# Designing a minibinder for [Ribosomal protein bS18]-alanine N-acetyltransferase

The target is a bacterial [ribosomal protein bS18]-alanine N-acetyltransferase.

Target sequence: MQVVPLAERHIAAVLEIEKASNSAPWSERSFRNELTHPDGIFLVTEGSGRVVGFAAGWVLADELHIINVAVDPQCRRQGLGRKMLVELLLHAQEKGVTCATLEVRAGNAAAIALYEDLGFHSCGVRKKYYPDNREDAVVMWLHELAEWSPER

Starting binder sequence: MEKEKYINIDVKFDPEEGRLFFPLERSDESELNRSMLDMLKFRLARIIAALKPLSKKQQRFIFRKLMEAVDILILNGKGEIDFDLDDVEEEQ

Computed backbone of the complex, before any changes:
Amino acid sequence: MQVVPLAERHIAAVLEIEKASNSAPWSERSFRNELTHPDGIFLVTEGSGRVVGFAAGWVLADELHIINVAVDPQCRRQGLGRKMLVELLLHAQEKGVTCATLEVRAGNAAAIALYEDLGFHSCGVRKKYYPDNREDAVVMWLHELAEWSPER
Amino acid sequence: MEKEKYINIDVKFDPEEGRLFFPLERSDESELNRSMLDMLKFRLARIIAALKPLSKKQQRFIFRKLMEAVDILILNGKGEIDFDLDDVEEEQ
């Protein structure tokens, strides 16, 4: 399995994963529009000639804002989501980014535990952030990304 | 009535107080979804990155203030946040 930058050949597969993973999926226009922006980091995981996951973030100033991480439902094995997050953080680190942040559903204990294992900490709440069920978002931050390593 | 979906973002400057106001308003209280929130975050970050010659500190400060306005928008259907850019410059 190899993590590479998102390219034109990947878009159809990424859209299928997004539709399978999200009740309100991104449109093709939205994906293409964000791919052309220089501050975006879009990564895909390829295995045996097919896309099995993707991760997306955006760099603002010296901060990585992680927006989306998705794994093909048929390939949801332990470690793919973590692997893409690690690669996203490493790409941001190479760009001189010094911290990362994300929002996650307050009820998603598995994702919160994964982010904590990577060194993120809960720092706030955005009330009723998720429109589908009005679930709160936990805001998490990873500080000192410059010295960060995935084995922590 | 028209059923166009948008989030209105306005920027107002009070020259006497030296303050910026960011009124946010959505066109329809029932139409915001997850992909629109994702794209709003991308668009706000892109707008801020284009506001040259802002420092990285100023860009972070403005983005955080805009996200406060988004939080209020989510709760109330519209919101407004004001802030002073000079507060950021004093942290050198």

All structures here are computed, so every effect on binding is a prediction rather than a measurement.

## Round 1: L32S/K41I

L32S/K41I is predicted to weaken binding. The changes make a binder loop position polar and remove a charge from its first helix. Neither design settles into a reliable pose, so contacts cannot explain the result. The starting design remains the template, the best design so far.

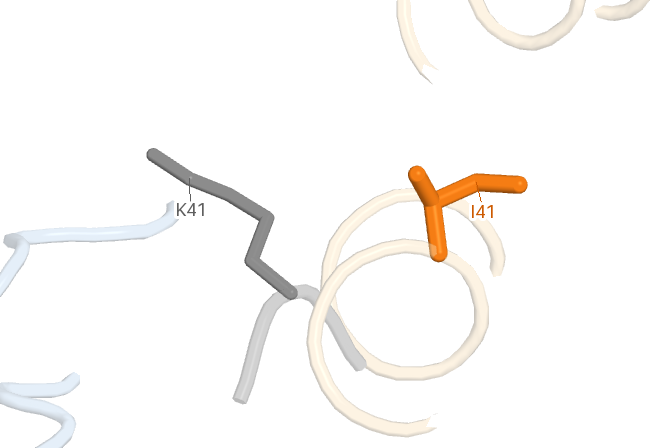
K41I with the old binder laid onto the new pose, old side chain gray and new orange; target residues would be blue, but none is close enough to draw. In every panel, a dashed line is a polar contact in that particular model; the discussion ignores those that don't recur across predictions.

## Round 2: R34L/F42M

R34L/F42M is expected to leave affinity about the same. Both positions lie in the first helix, which trades a charge and an aromatic ring for nonpolar chains. The pose is still uncertain, and neither change is kept.

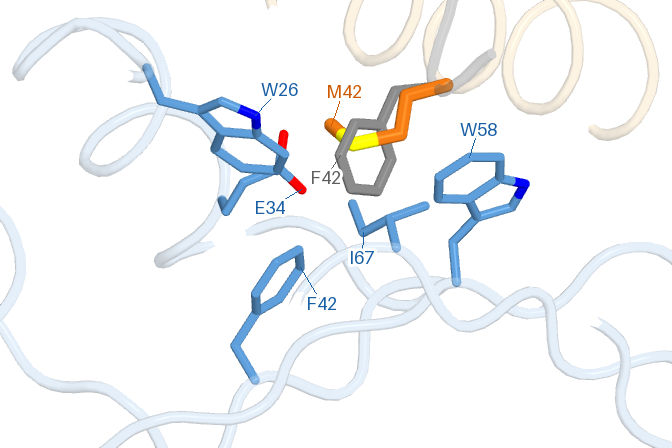
F42M with target Trp26, Glu34, Phe42, Trp58 and Ile67.

## Round 3: A45L

A45L is expected to enhance affinity. The binder now adopts a well-defined pose, with Leu45 of the first helix resting against Trp58, Leu60 and His65 on the target's strands. Leucine probably fills a largely nonpolar patch that alanine's methyl group cannot cover. This design becomes the template.

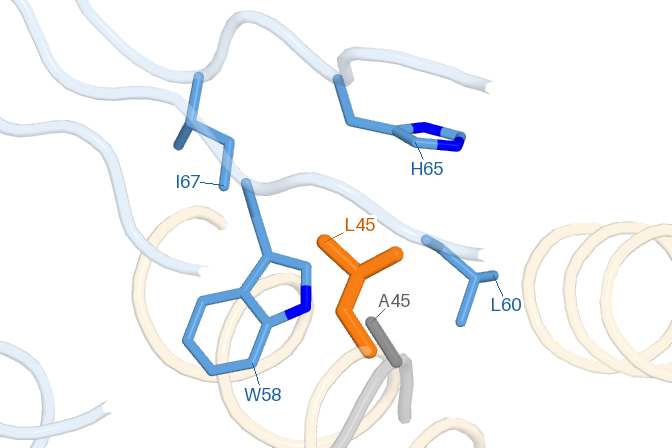
A45L with target Trp58, Leu60, His65 and Ile67.

## Round 4: L45N/M67Q

L45N/M67Q is predicted to weaken binding sharply. In the template, Leu45 covers the strand patch and Met67, in the second helix, lies against target Arg126. With amides at both positions, the defined pose disappears. Burying polar asparagine is a plausible cause, given round 3, but M67Q may contribute. The template stands.

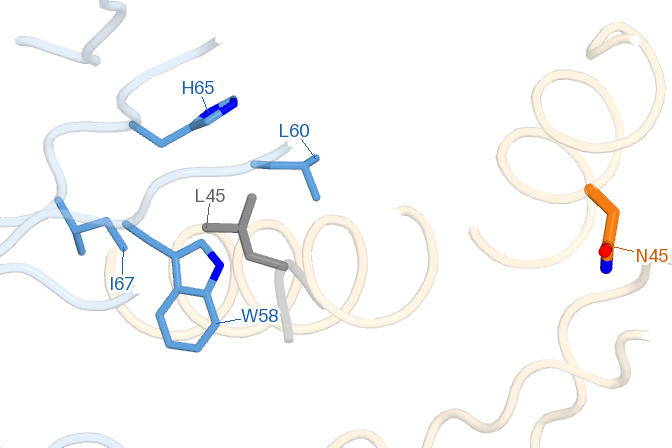
L45N, laid onto the earlier design's pose, with target Trp58, Leu60, His65 and Ile67.

## Round 5: E2D/K5D

E2D/K5D is expected to help. Neither original residue in this N-terminal loop holds a steady contact. Afterward, Asp2 forms a salt bridge with target Arg29, while Asp5 has no consistent partner and binder Arg46 loses a hydrogen bond to the backbone of target Asn33. A more acidic tail plausibly suits the arginine. Both changes enter the template.

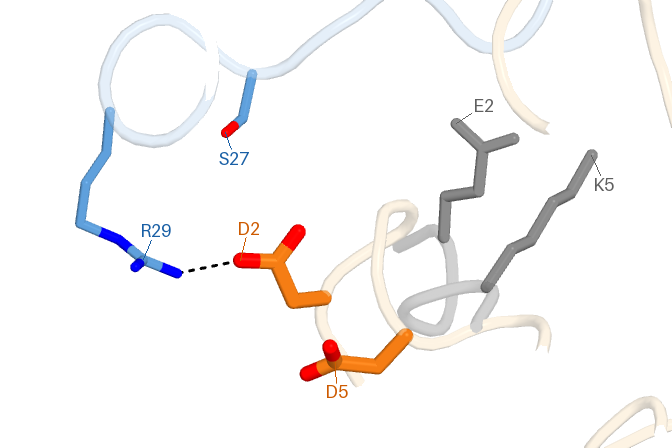
E2D/K5D, with the old binder laid onto the new pose, beside target Ser27 and Arg29.

## Round 6: L75Q

L75Q makes little difference to predicted binding. Leu75, in the second helix, leans on target Lys128, whereas glutamine hydrogen-bonds to the backbone of target Lys127. One modest interaction seems to replace another, and the template keeps leucine.

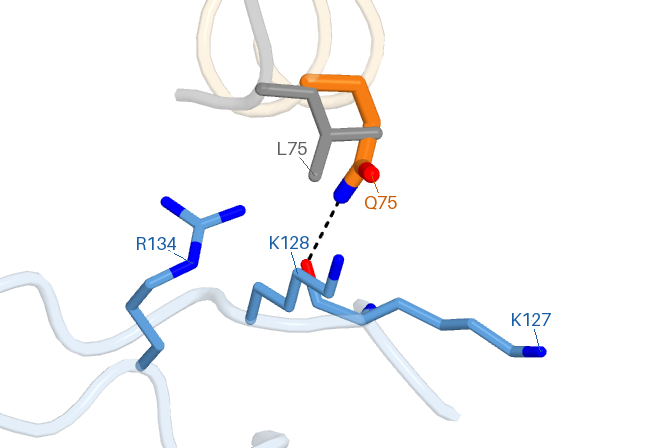
L75Q with target Lys127, Lys128 and Arg134.

## Round 7: L32W/R60Y

L32W/R60Y is expected to reduce affinity greatly. The template's loop residue Leu32 touches target Pro131, and its second-helix Arg60 pairs with target Asp62 while lying against Glu63. The variant has no dependable pose. Tyrosine cannot supply the charge this acidic patch invites, and tryptophan may crowd the loop; either could be responsible. Both are discarded.

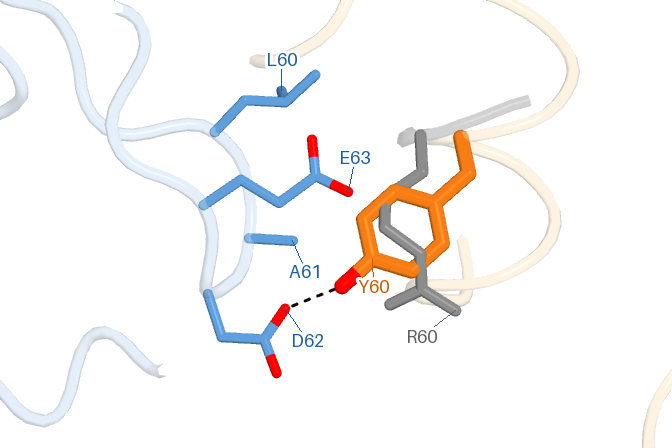
R60Y with target Leu60, Ala61, Asp62 and Glu63.

## Round 8: F42I/R46K

F42I/R46K is predicted to strengthen binding. In the first helix, Ile42 retains phenylalanine's contacts with target Trp26, Trp58 and Ile67 but gives up those with target Glu34 and Phe42. Lys46, like arginine, forms a salt bridge with target Glu34 and lies against His37 and Trp58. Smaller side chains may seat the helix more comfortably, although no new contact accounts for the gain. The pair is carried forward.

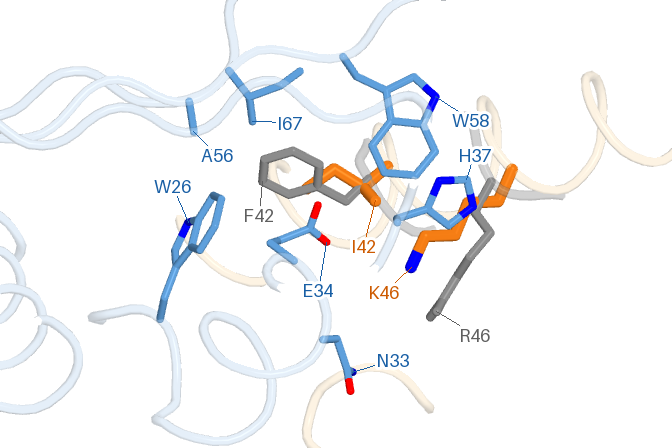
F42I/R46K with target Trp26, Asn33, Glu34, His37, Ala56, Trp58 and Ile67.

## Round 9: D2N/M39H

D2N/M39H is expected to hurt. Neutral Asn2 loses the salt bridge to target Arg29. In the first helix, His39 preserves methionine's packing against target Trp26 and Ser30 and adds a hydrogen bond to that serine. The lost charge pair may outweigh the new bond, or histidine may suit the tryptophan less well. The template is unchanged.

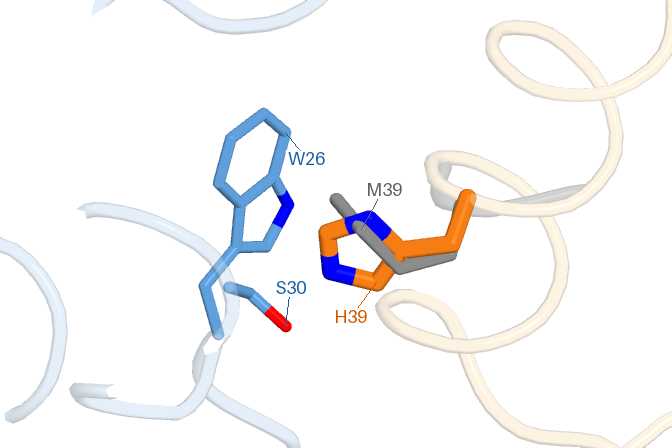
M39H with target Trp26 and Ser30.

## Round 10: D2G/D38N

Binding is predicted to weaken greatly with D2G/D38N. Gly2 cannot pair with target Arg29. Asp38, in the first helix, hydrogen-bonds to target Trp26 and packs against it and Ile67; Asn38 keeps only the Ile67 contact. Binder Asn33, Ser35 and Met39 also lose their packing on target Ala24, Trp26 and Ser30, respectively.

A carboxylate is a stronger hydrogen-bond acceptor than an amide, so Asp38 may hold this stretch in place through the tryptophan's ring NH. The milder loss in round 9, which also removes Asp2, fits that reading without proving it. Neither change is retained.

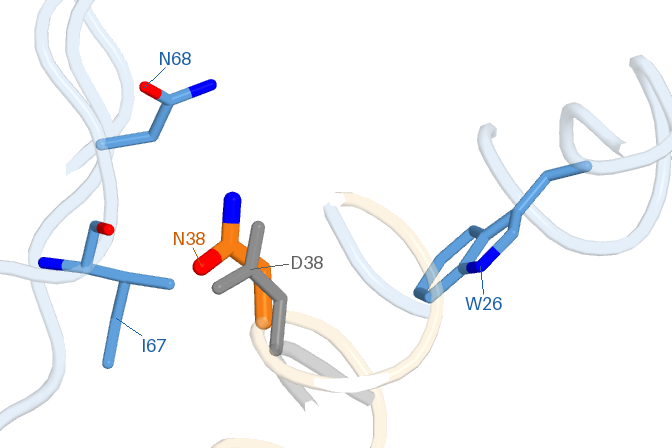
D38N with target Trp26, Ile67 and Asn68.

## Round 11: S30E/I48T

S30E/I48T is expected to have no real effect. Binder loop position 30 lacks a steady contact with either side chain. In the first helix, Thr48 touches target Leu60 as isoleucine does, perhaps because it keeps a branched shape and a methyl group. The template stays as it is.

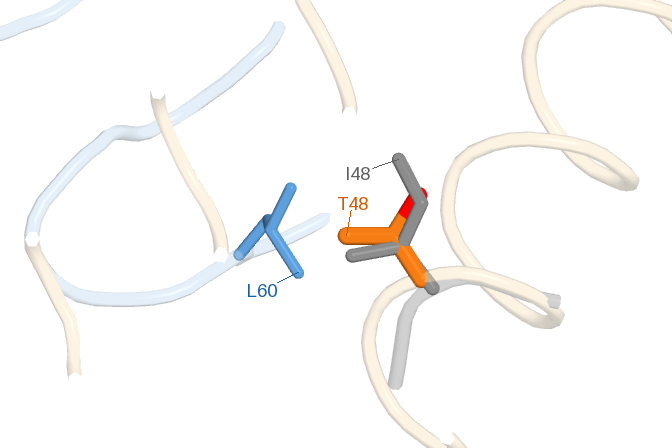
I48T with target Leu60.

## Round 12: N33T/L75Q

Predicted affinity holds roughly steady with N33T/L75Q. Threonine preserves the binder loop's contact with target Ala24. Gln75 gives up leucine's packing and only grazes target Lys127, Lys128 and Arg134, suggesting that its hydrogen bond in round 6 is fragile. Neither change is adopted.

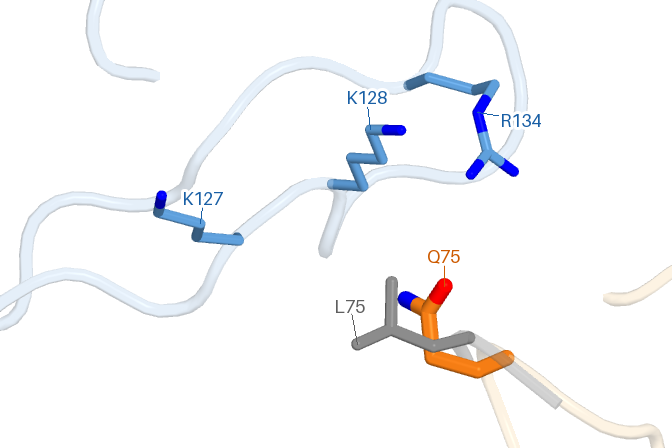
L75Q with target Lys127, Lys128 and Arg134.

## Round 13: P23K/S35A

P23K/S35A is expected to enhance affinity. Position 23, in the binder's second strand, makes no lasting target contact before or after. Ala35 stays against target Trp26 but loses serine's hydrogen bond to the Ala24 backbone. The contacts do not explain the gain; alanine may stabilize the first helix, or replacing proline may ease the strand. Both join the template.

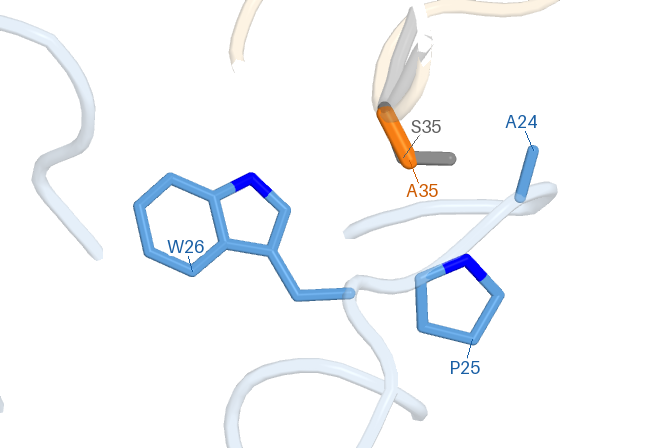
S35A with target Ala24, Pro25 and Trp26.

## Round 14: N33S/R34W

N33S/R34W is predicted to weaken binding. Binder Asn33 rests on target Ala24, whereas the shorter serine merely brushes Ala24 and Pro131. Arg34 contacts target Asn22 and Tyr130, but tryptophan keeps only Asn22. Thinner packing at either position could explain the loss, and the template is retained.

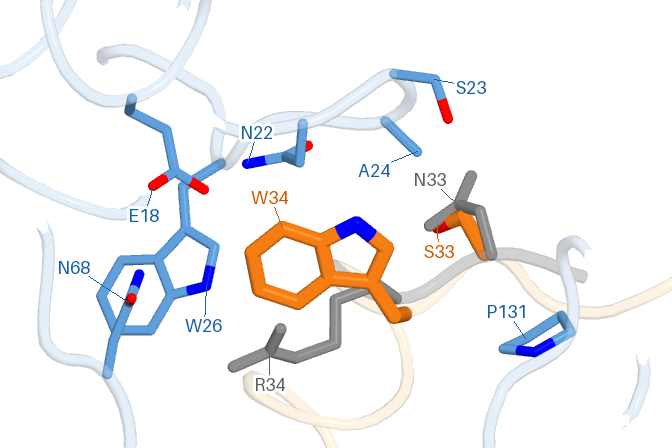
N33S/R34W with target Glu18, Asn22, Ser23, Ala24, Trp26, Asn68 and Pro131.

## Round 15: K3P/D71E

K3P/D71E is expected to help. Lys3 has no steady contact, and Pro3 only skims target Pro25, Ser27 and Ser30. In the second helix, Glu71 maintains aspartate's packing and salt bridge with target Arg126.

Elsewhere, binder Glu4 gains hydrogen bonds to target Ser30, including its backbone, and the apparently intermittent bridge from Asp2 to target Arg29 forms again. Binder Phe63 loses contact with target Leu60. Proline may organize the tail, though glutamate's longer reach could also matter. Both changes are kept.

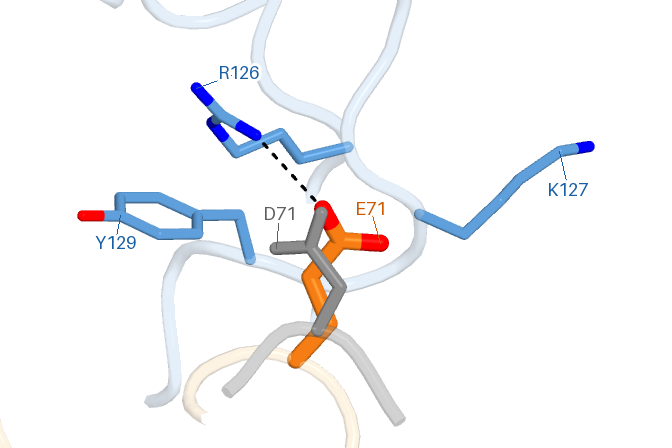
D71E with target Arg126, Lys127 and Tyr129.

## The final design

The best design overall carries E2D/K3P/K5D/P23K/S35A/F42I/A45L/R46K/D71E. It has a confidently modeled interface and is predicted to bind far more strongly than the starting design.

Final binder sequence: MDPEDYINIDVKFDPEEGRLFFKLERSDESELNRAMLDMLKIRLLKIIAALKPLSKKQQRFIFRKLMEAVEILILNGKGEIDFDLDDVEEEQ

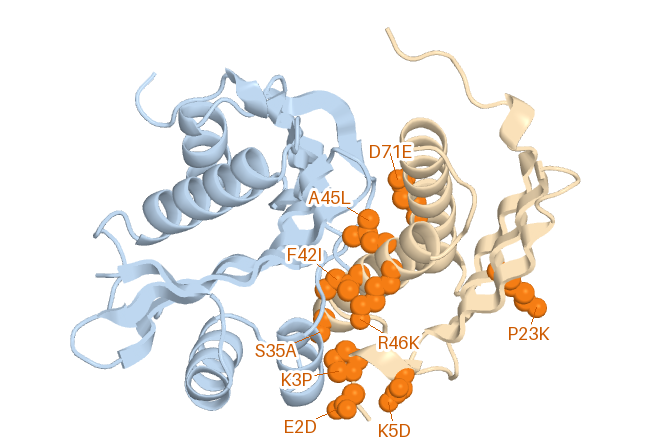
The final complex, with the target pale blue, the binder pale orange and side chains that differ from the start as orange spheres.

## What this target wants from a binder

The predictions favor a first helix with a nonpolar face against the target's strands and Trp26. Leu45, covering target Trp58, Leu60 and His65, has the clearest support because its gain is isolated. Beside it, Ile42 meets target Trp26 and Ile67, Ala35 and Met39 also rest on Trp26, and Asp38 hydrogen-bonds to it.

Around this core, the models favor complementary charges. Binder Asp2 and Asp5 pair with target Arg29, and Glu71 with target Arg126. Binder Arg34, Lys41, Arg60 and Arg64 pair with target Glu18, Glu103, Asp62 and Glu63, respectively. Most of these pairings are not tested individually.

Binder positions 30, 48 and 75 appear tolerant of the polar replacements tried. The predictions argue against a tiny or polar residue at 45, neutralizing Asp2 or Asp38, and bulky aromatics in place of Leu32, Arg34 or Arg60, although most of those warnings come from paired changes.